Substitutions in a minibinder against an Actinomycetes carrier domain-containing protein

The target was a carrier domain-containing protein from Actinomycetes.

Target sequence: MTTNDVLRALTPLISAHARHLPATASSALTADTRLEQDLRMDSMAIVHVLEDIEDTFGFAIPDERLAGVYTVGDLVDIVRSTSEAPERVA

Starting minibinder sequence: SEESENDARYARVIRRIAIIFVYFYLRRNGGGEISDDELDAFFEDMARKLSEEYGISRDRVRRLARPEIRRVLAEEAAA

Computed backbone of the complex, before any changes:
Amino acid sequence: MTTNDVLRALTPLISAHARHLPATASSALTADTRLEQDLRMDSMAIVHVLEDIEDTFGFAIPDERLAGVYTVGDLVDIVRSTSEAPERVA
Amino acid sequence: SEESENDARYARVIRRIAIIFVYFYLRRNGGGEISDDELDAFFEDMARKLSEEYGISRDRVRRLARPEIRRVLAEEAAA
């Protein structure tokens, strides 16, 4: 999946837990959108998004990846790197 | 048992919430200690919200959360 494909798939999951969304549709989210500052998500809301991601994509996110979760793009990176674990270039 | 399995699930959720809270705090403040007042506010706010979401008592959430948050803080200090 491309970055844009993943972003499109994540947008409804993130929008379900955001306290503040742009007036326009969920397509307004970008990789630079900050989960706390822009979407007003607290740590509990973010964990719920992570759970929804795990359920949607069928993998478990390791706890060490949580330290890097700050923007929508960070969630996209988790999905892209984890959905190809281990690397498929074997 | 069913209640024991649910407690393990709640504890895992609490641990992840605490990890994200700690790293958001550190990034916002450029490192440093999290004050006791901020930890207490986070703890009580989380206990209230999880109690409401899961339909379990705040005391049950607090009992599960205290060791998990303590562990997360210890792990961050060692890193």
């Amino acid at each position: 999946m491309t970055t844009n494909d993943v972003l499109r798939a994540l947008t409804p999951l993130i929008s379900a837990h955001a306290r503040h969304l742009p007036a326009t549709a969920s397509s307004a989210l970008t990789a630079d959108t900050r989960l706390e500052q822009d979407l007003r998500m607290d740590s509990m809301a973010i964990v719920h998004v992570l759970e929804d991601i795990e359920d949607t994509f069928g993998f478990a996110i390791p706890d060490e990846r949580l330290a890097g979760v700050y923007t929508v793009g960070d969630l996209v990176d988790i999905v892209r790197s984890t959905s190809e674990a281990p690397e498929r270039v074997a | 048992s069913e209640e024991s399995e649910n407690d393990a699930r709640y504890a895992r959720v609490i641990r992840r919430i605490a990890i994200i809270f700690v790293y958001f705090y550190l990034r916002r403040n450029g490192g440093g200690e999290i004050s006791d007042d901020e930890l207490d506010a986070f703890f009580e706010d989380m206990a209230r919200k999880l109690s409401e979401e899961y339909g379990i008592s705040r005391d049950r959430v607090r009992r599960l959360a205290r060791p998990e948050i303590r562990r997360v803080l210890a792990e961050e200090a060692a890193a």

All structures and outcomes described here were computed, and none was measured in an experiment.

The first variant made F21I in helix 1 and L50F in helix 2 of the starting design, which served as the baseline. Binder F21 had only grazed target S43, while binder L50 had rested against target M44. The pair was predicted to be harmless but no help, and it was not kept. I21 sat more fully against S43 and F50 still met M44. Binder Y25 gained contacts with target E36, M41 and D42, but others were lost, including the salt bridge from binder R28 to E36, so gains and losses may have cancelled.

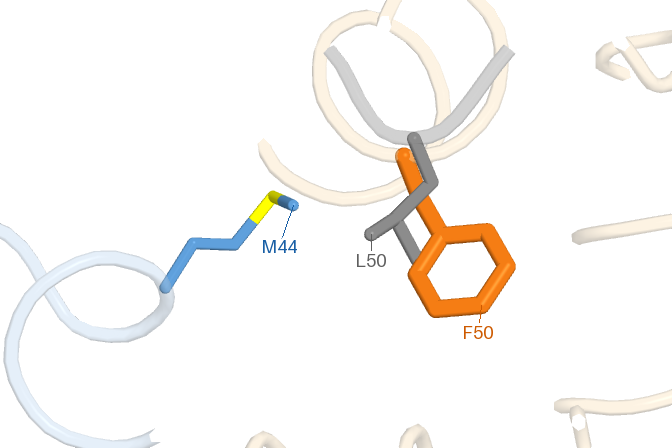
Binder L50F beside target M44, with the old side chain in gray, the new one in orange and the target in blue. In every panel, a dashed line is a polar contact in that particular model; the description keeps to bonds found in a majority of the models.

The next variant combined I17M and F42L. In helix 1, I17 had lain against target S43, M44 and V47, whereas F42 in helix 2 had only brushed S43. The modelled interaction got much weaker, and the baseline stood. M17 kept S43 and M44 but lost V47, and L42 made no lasting contact with the target. A flexible methionine may have fitted this surface less well than the branched isoleucine, although removing the ring of F42 could also have disturbed the binder's own packing.

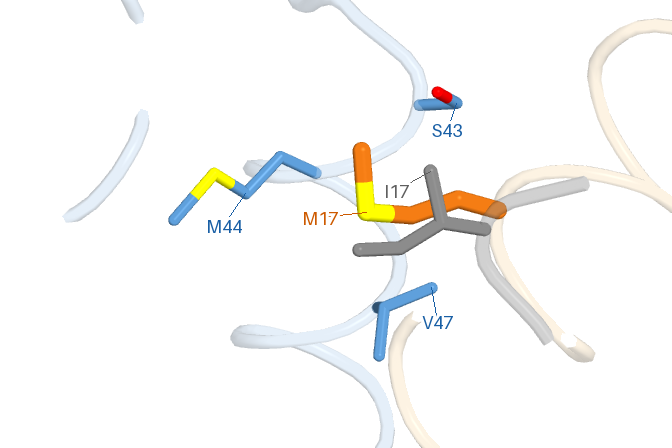
Binder I17M with target S43, M44 and V47.

I17K was then paired with R28E, replacing the same isoleucine and the helix 1 arginine that had formed a salt bridge with target E36. This variant was a far poorer predicted binder and was set aside. It could not be placed on the target with confidence, so its contacts were unknown. Chemistry suggested two possible causes: lysine brought a charge to the nonpolar side chains of target M44 and V47, and glutamate put a negative charge where it could repel E36.

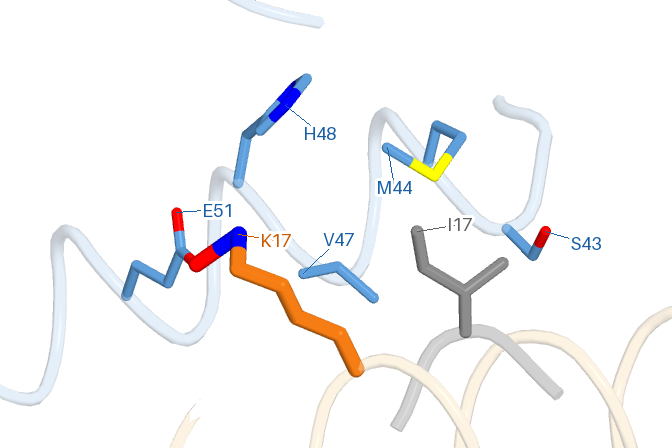
Binder I17K with target S43, M44, V47, H48 and E51.

Another variant carried F21W and E68N. F21 had been at the fringe of the interface near target S43, and E68 in helix 3 had made no steady contact with the target. Predicted binding was essentially unchanged, and the baseline was retained. W21 still only grazed S43 and N68 stayed out of contact, which probably explained the tolerance. The salt bridge between binder R15 and target D63 disappeared without an evident net cost.

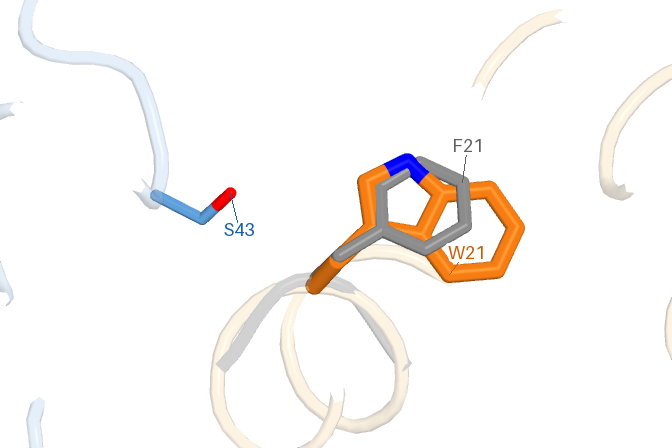
Binder F21W beside target S43.

R12K and E53Q came next. R12 in helix 1 had lightly touched target E54 and I61, while E53 in helix 2 had leaned on target M44 and hydrogen-bonded to target H48. The substitutions were expected neither to help nor to hurt, and were not carried forward. K12 had no steady partner, and Q53 preserved both interactions of the glutamate. Position 53 therefore seemed to need hydrogen bonding more than a negative charge.

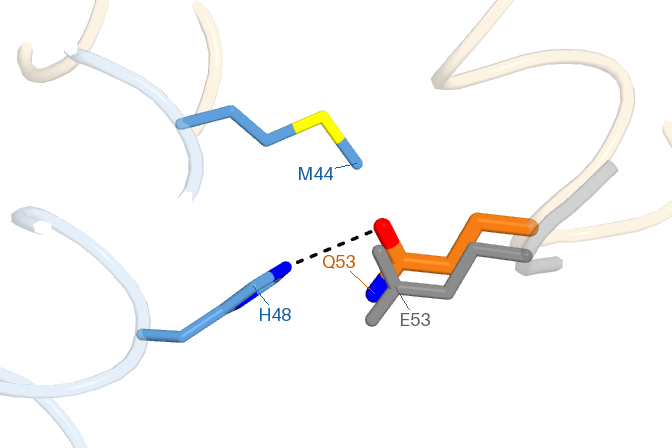
Binder E53Q with target M44 and H48.

The following variant introduced R27A and K49I. R27 in helix 1 had lain against target Y70, and K49 in helix 2 had formed a salt bridge with target D42 while touching target M44. The pair was predicted to weaken binding greatly and was dropped. A27 still reached Y70 and I49 still reached M44, but the salt bridge was gone. Its loss was a plausible cause, even though binder D45 no longer sat near the like-charged D42. The smaller surface that alanine offered Y70 may also have contributed.

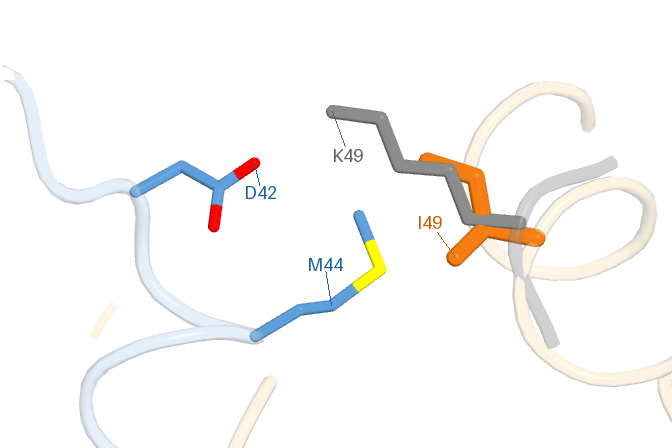
Binder K49I with target D42 and M44.

V13A and R27E were made together in helix 1, where V13 had skimmed target V47 and E51 and R27 had contacted target Y70. The modelled interaction got weaker, leaving the baseline in place. A13 had no steady contact, E27 remained against Y70, and binder Y23 picked up target G68. An added negative charge may have suited this acidic target poorly, or the light touch of V13 may have mattered more than it appeared to.

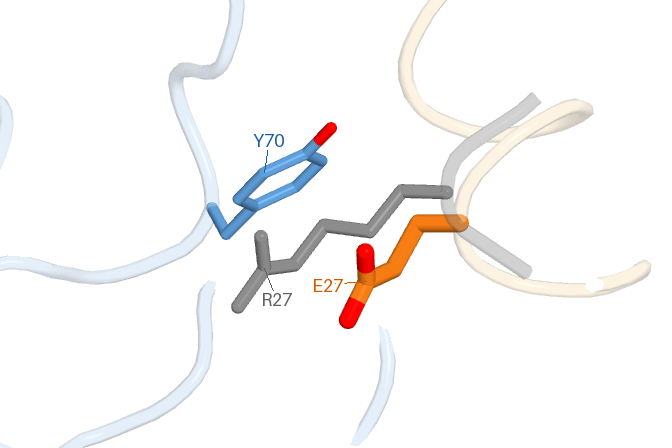
Binder R27E beside target Y70.

R12Y and R27H then exchanged two arginines for rings, one at the margin near target E54 and I61 and the other against target Y70. The result was about as good a predicted binder as the baseline and did not replace it. Y12 only brushed E54, and H27 kept the contact with Y70. Neither arginine appeared essential, perhaps because position 12 was peripheral and histidine, like arginine, could offer the tyrosine a flat, polar group.

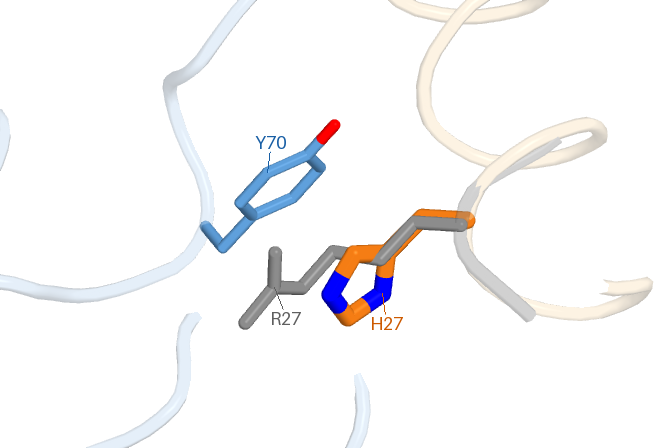
Binder R27H beside target Y70.

In the next variant, R15Q accompanied R27L. R15 in helix 1 had made the salt bridge to target D63, and R27 had rested on target Y70. These substitutions were predicted to be harmful and were not kept. Q15 lost steady contact with the target, L27 stayed on Y70, and binder K49 came close to the like-charged target R19. The electrostatic changes may have been responsible, but the R15 bridge had vanished earlier without a net penalty, so leucine might also have been a poorer partner for Y70.

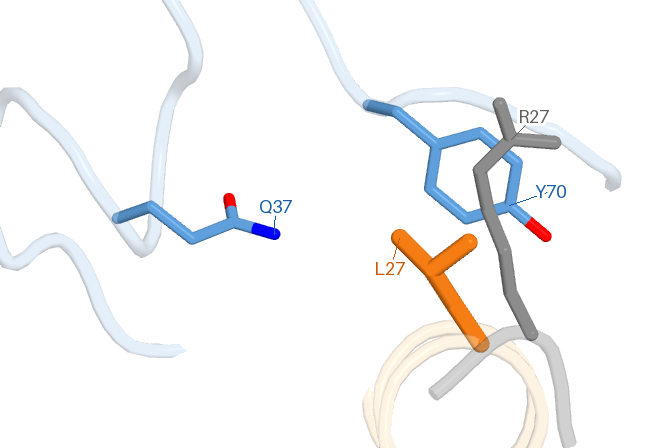
Binder R27L with target Q37 and Y70.

R16Q was tried with K49L. In helix 1, R16 had lain across target V47 and L66, formed salt bridges with target E54 and D63, and hydrogen-bonded to the backbone of target I61. K49 had paired with target D42 and touched M44. The combination was expected to hurt severely and was discarded. No reliable bound arrangement emerged, so there were no new contacts to inspect. Removing positive partners for acidic residues at separate parts of the site was a likely cause, though the share of each substitution was unknown.

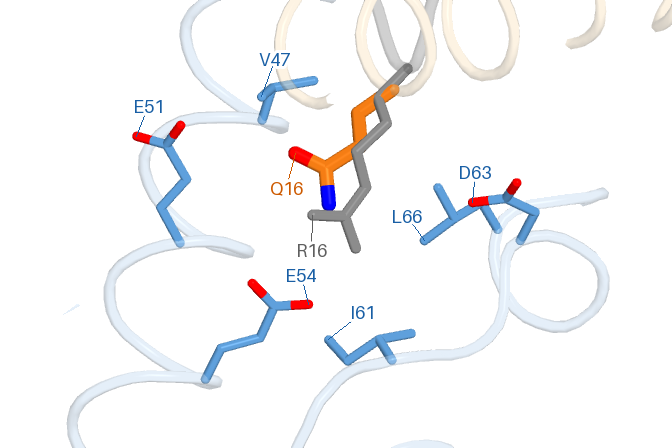
Binder R16Q with target V47, E51, E54, I61, D63 and L66.

R15E and E53I altered the binder's partner for target D63 and the glutamate that had contacted target M44 and H48. The modelled interaction became far weaker, and the baseline stayed. E15 had no steady contact, while I53 kept M44 but could not hydrogen-bond to H48. A new contact between binder I20 and target L66 did not compensate. Reversing the charge near D63 and removing the polar partner of H48 could both have been costly.

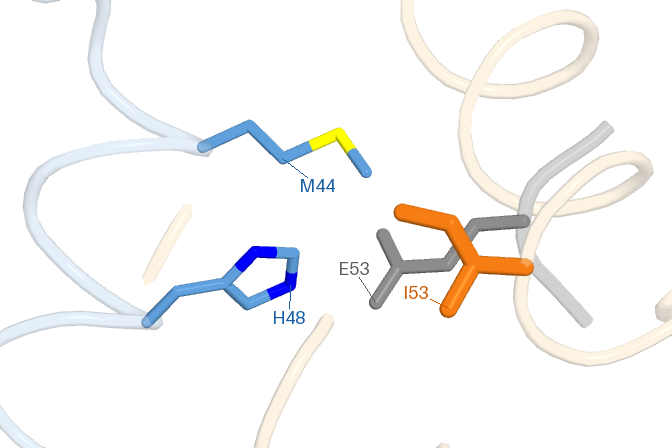
Binder E53I with target M44 and H48.

Another variant joined I19V to L50E. I19 in helix 1 had sat against target D63 and L66, and binder L50 against target M44. It was a poorer predicted binder and was not adopted. The shorter V19 retained L66 but lost D63. E50 stayed on M44 and added a hydrogen bond to target H48, and binder I17, I20 and M46 also gained contacts. The contacts alone thus did not explain the decline, though a carboxylate beside methionine may have paid a price for shedding water.

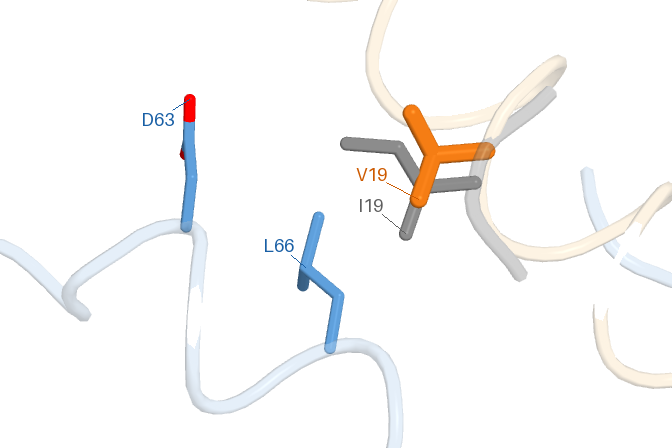
Binder I19V with target D63 and L66.

R15N and Y23A shortened two helix 1 side chains, the arginine that had bridged to target D63 and the tyrosine that had covered A67 in a target loop. The pair was predicted to weaken binding, so the baseline was unchanged. N15 scarcely reached D63, A23 still touched A67, and binder I19 now met A67 as well. The lost charge pair, the lost aromatic surface or both could have accounted for the result.

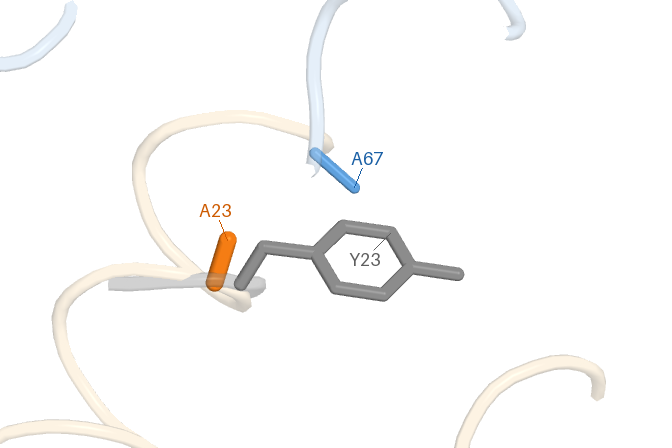
Binder Y23A beside target A67.

The neighbouring substitutions R16Y and I17V followed. R16 had engaged target V47, E54, I61, D63 and L66, and I17 had contacted target S43, M44 and V47. The change was predicted to be very harmful and was not retained. Y16 lay against target V47, L50 and L66 and hydrogen-bonded to E54 and the I61 backbone, but made no salt bridges, while V17 lost S43. Packing and neutral hydrogen bonds may have been unable to replace the charge of arginine, although the smaller residue at 17 could have shared the blame.

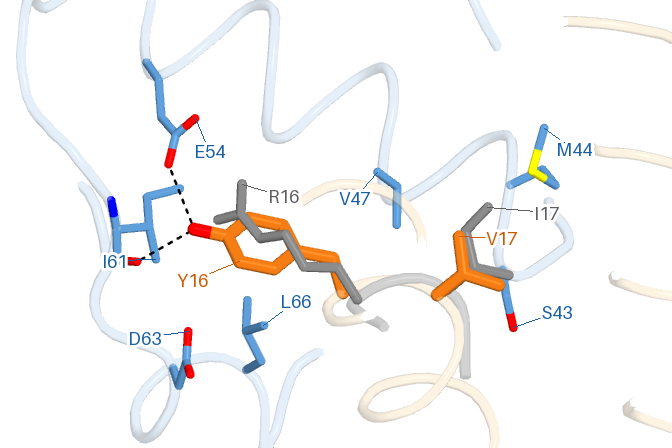
Binder R16Y and I17V with target S43, M44, V47, E54, I61, D63 and L66.

I20V was then combined with R27H. I20, in helix 1, had pressed against S43 and I46 in a target helix, and R27 had lain on target Y70. The modelled interaction got stronger, and this variant became the baseline. V20 and H27 kept the partners of their predecessors, and binder F24 gained a contact with target V69. Since R27H had been neutral alongside R12Y, the smaller valine may have let the helix settle more comfortably, but I20V was never tested alone.

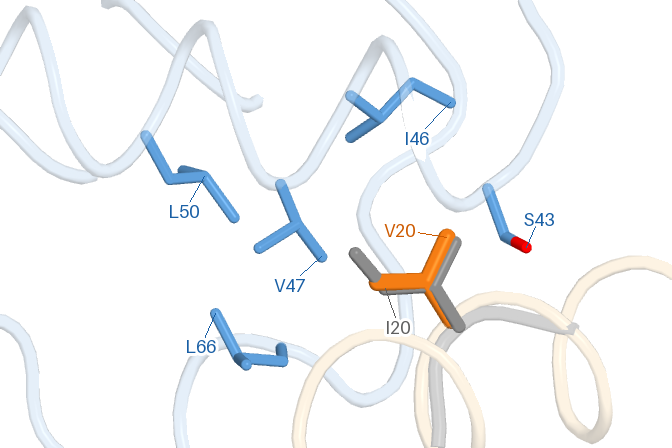
Binder I20V with target S43, I46, V47, L50 and L66.

On the baseline carrying V20 and H27, the next variant made F21W and F24L. F21 had grazed target S43, and F24 in helix 1 had spread over target E36, I46, V69 and Y70. The pair was predicted to strengthen binding, and both substitutions were carried forward. W21 remained marginal, L24 exchanged the partners of phenylalanine for S43, and binder V20 now also reached target V47. Less bulk at 24 may have allowed a closer fit to the target helix. F21W had been neutral earlier, but in another background and with another companion, so the credit could not be assigned firmly.

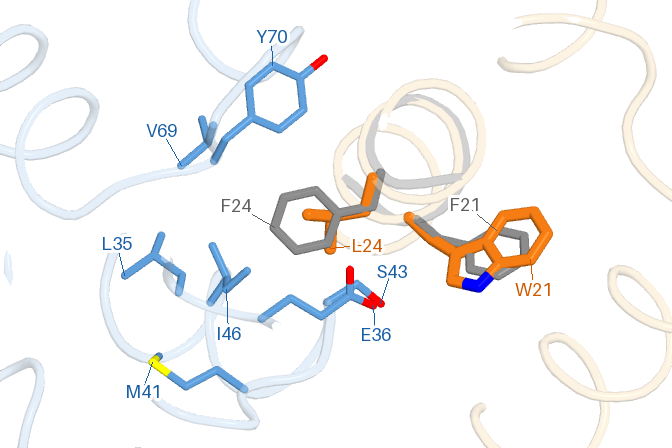
Binder F24L and F21W with target L35, E36, M41, S43, I46, V69 and Y70.

L50D and E53Q were made in helix 2 of this updated baseline, where binder L50 had rested on target M44 and E53 had hydrogen-bonded to target H48. The variant was a much poorer predicted binder and was rejected. D50 hardly reached M44, and Q53 only skimmed M44 and H48. Because E53Q had been tolerated before, the likelier cause was the short, charged aspartate, which could not supply the nonpolar surface of leucine and may have loosened this stretch of the helix from the target.

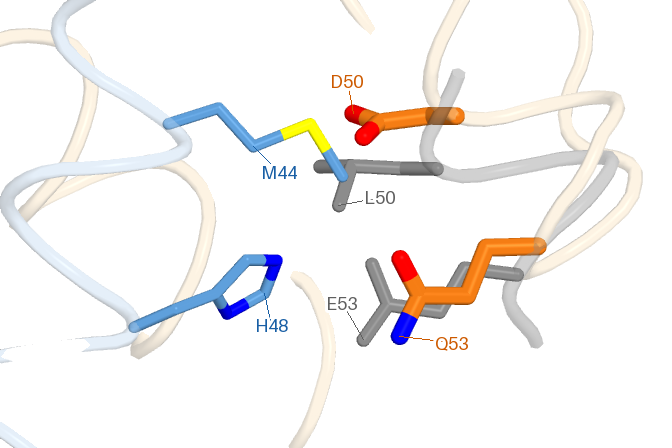
Binder E53Q and L50D with target M44 and H48.

The best design overall carried I20V, F21W, F24L and R27H. It was a far better predicted binder than the starting design, and its interface was modelled with confidence.

Final sequence: SEESENDARYARVIRRIAIVWVYLYLHRNGGGEISDDELDAFFEDMARKLSEEYGISRDRVRRLARPEIRRVLAEEAAA

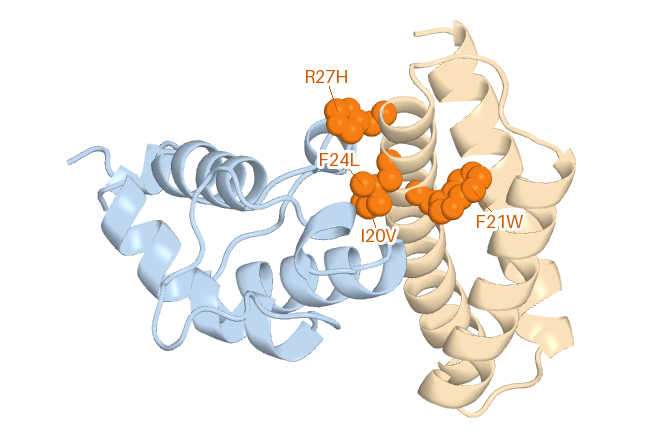
The whole final complex, with the target in pale blue, the binder in pale orange and the side chains that differ from the start as orange spheres.

Taken together, the predictions favored a binder that laid nonpolar side chains along target S43, M44, I46, V47 and L66 and met the surrounding acidic residues with positive charges. Helix 1 carried most of the interface. Its preferred residues were arginine at 16, reaching target E54, D63 and the I61 backbone, and isoleucine at 17 and 19. The gains came with slightly smaller nonpolar residues, valine at 20 and leucine at 24, accompanied respectively by histidine at 27 against target Y70 and tryptophan at 21. Binder Y23 covered target A67 and, in the final design, made a backbone hydrogen bond with Y70. Binder R15, R28 and K49 paired with target D63, E36 and D42, respectively. On helix 2, the models favored a sizeable nonpolar residue at 50 against target M44 and a hydrogen-bonding residue at 53 for target H48, while binder positions 12, 21 and 68 tolerated the changes tried.

The predictions disfavored variants that removed or reversed the positive charges at binder positions 15, 16, 28 and 49, replaced I17, put an acid at 27 or 50, trimmed Y23 to alanine or made position 53 nonpolar. Because every variant changed two residues, each of these preferences for a single position remained an inference.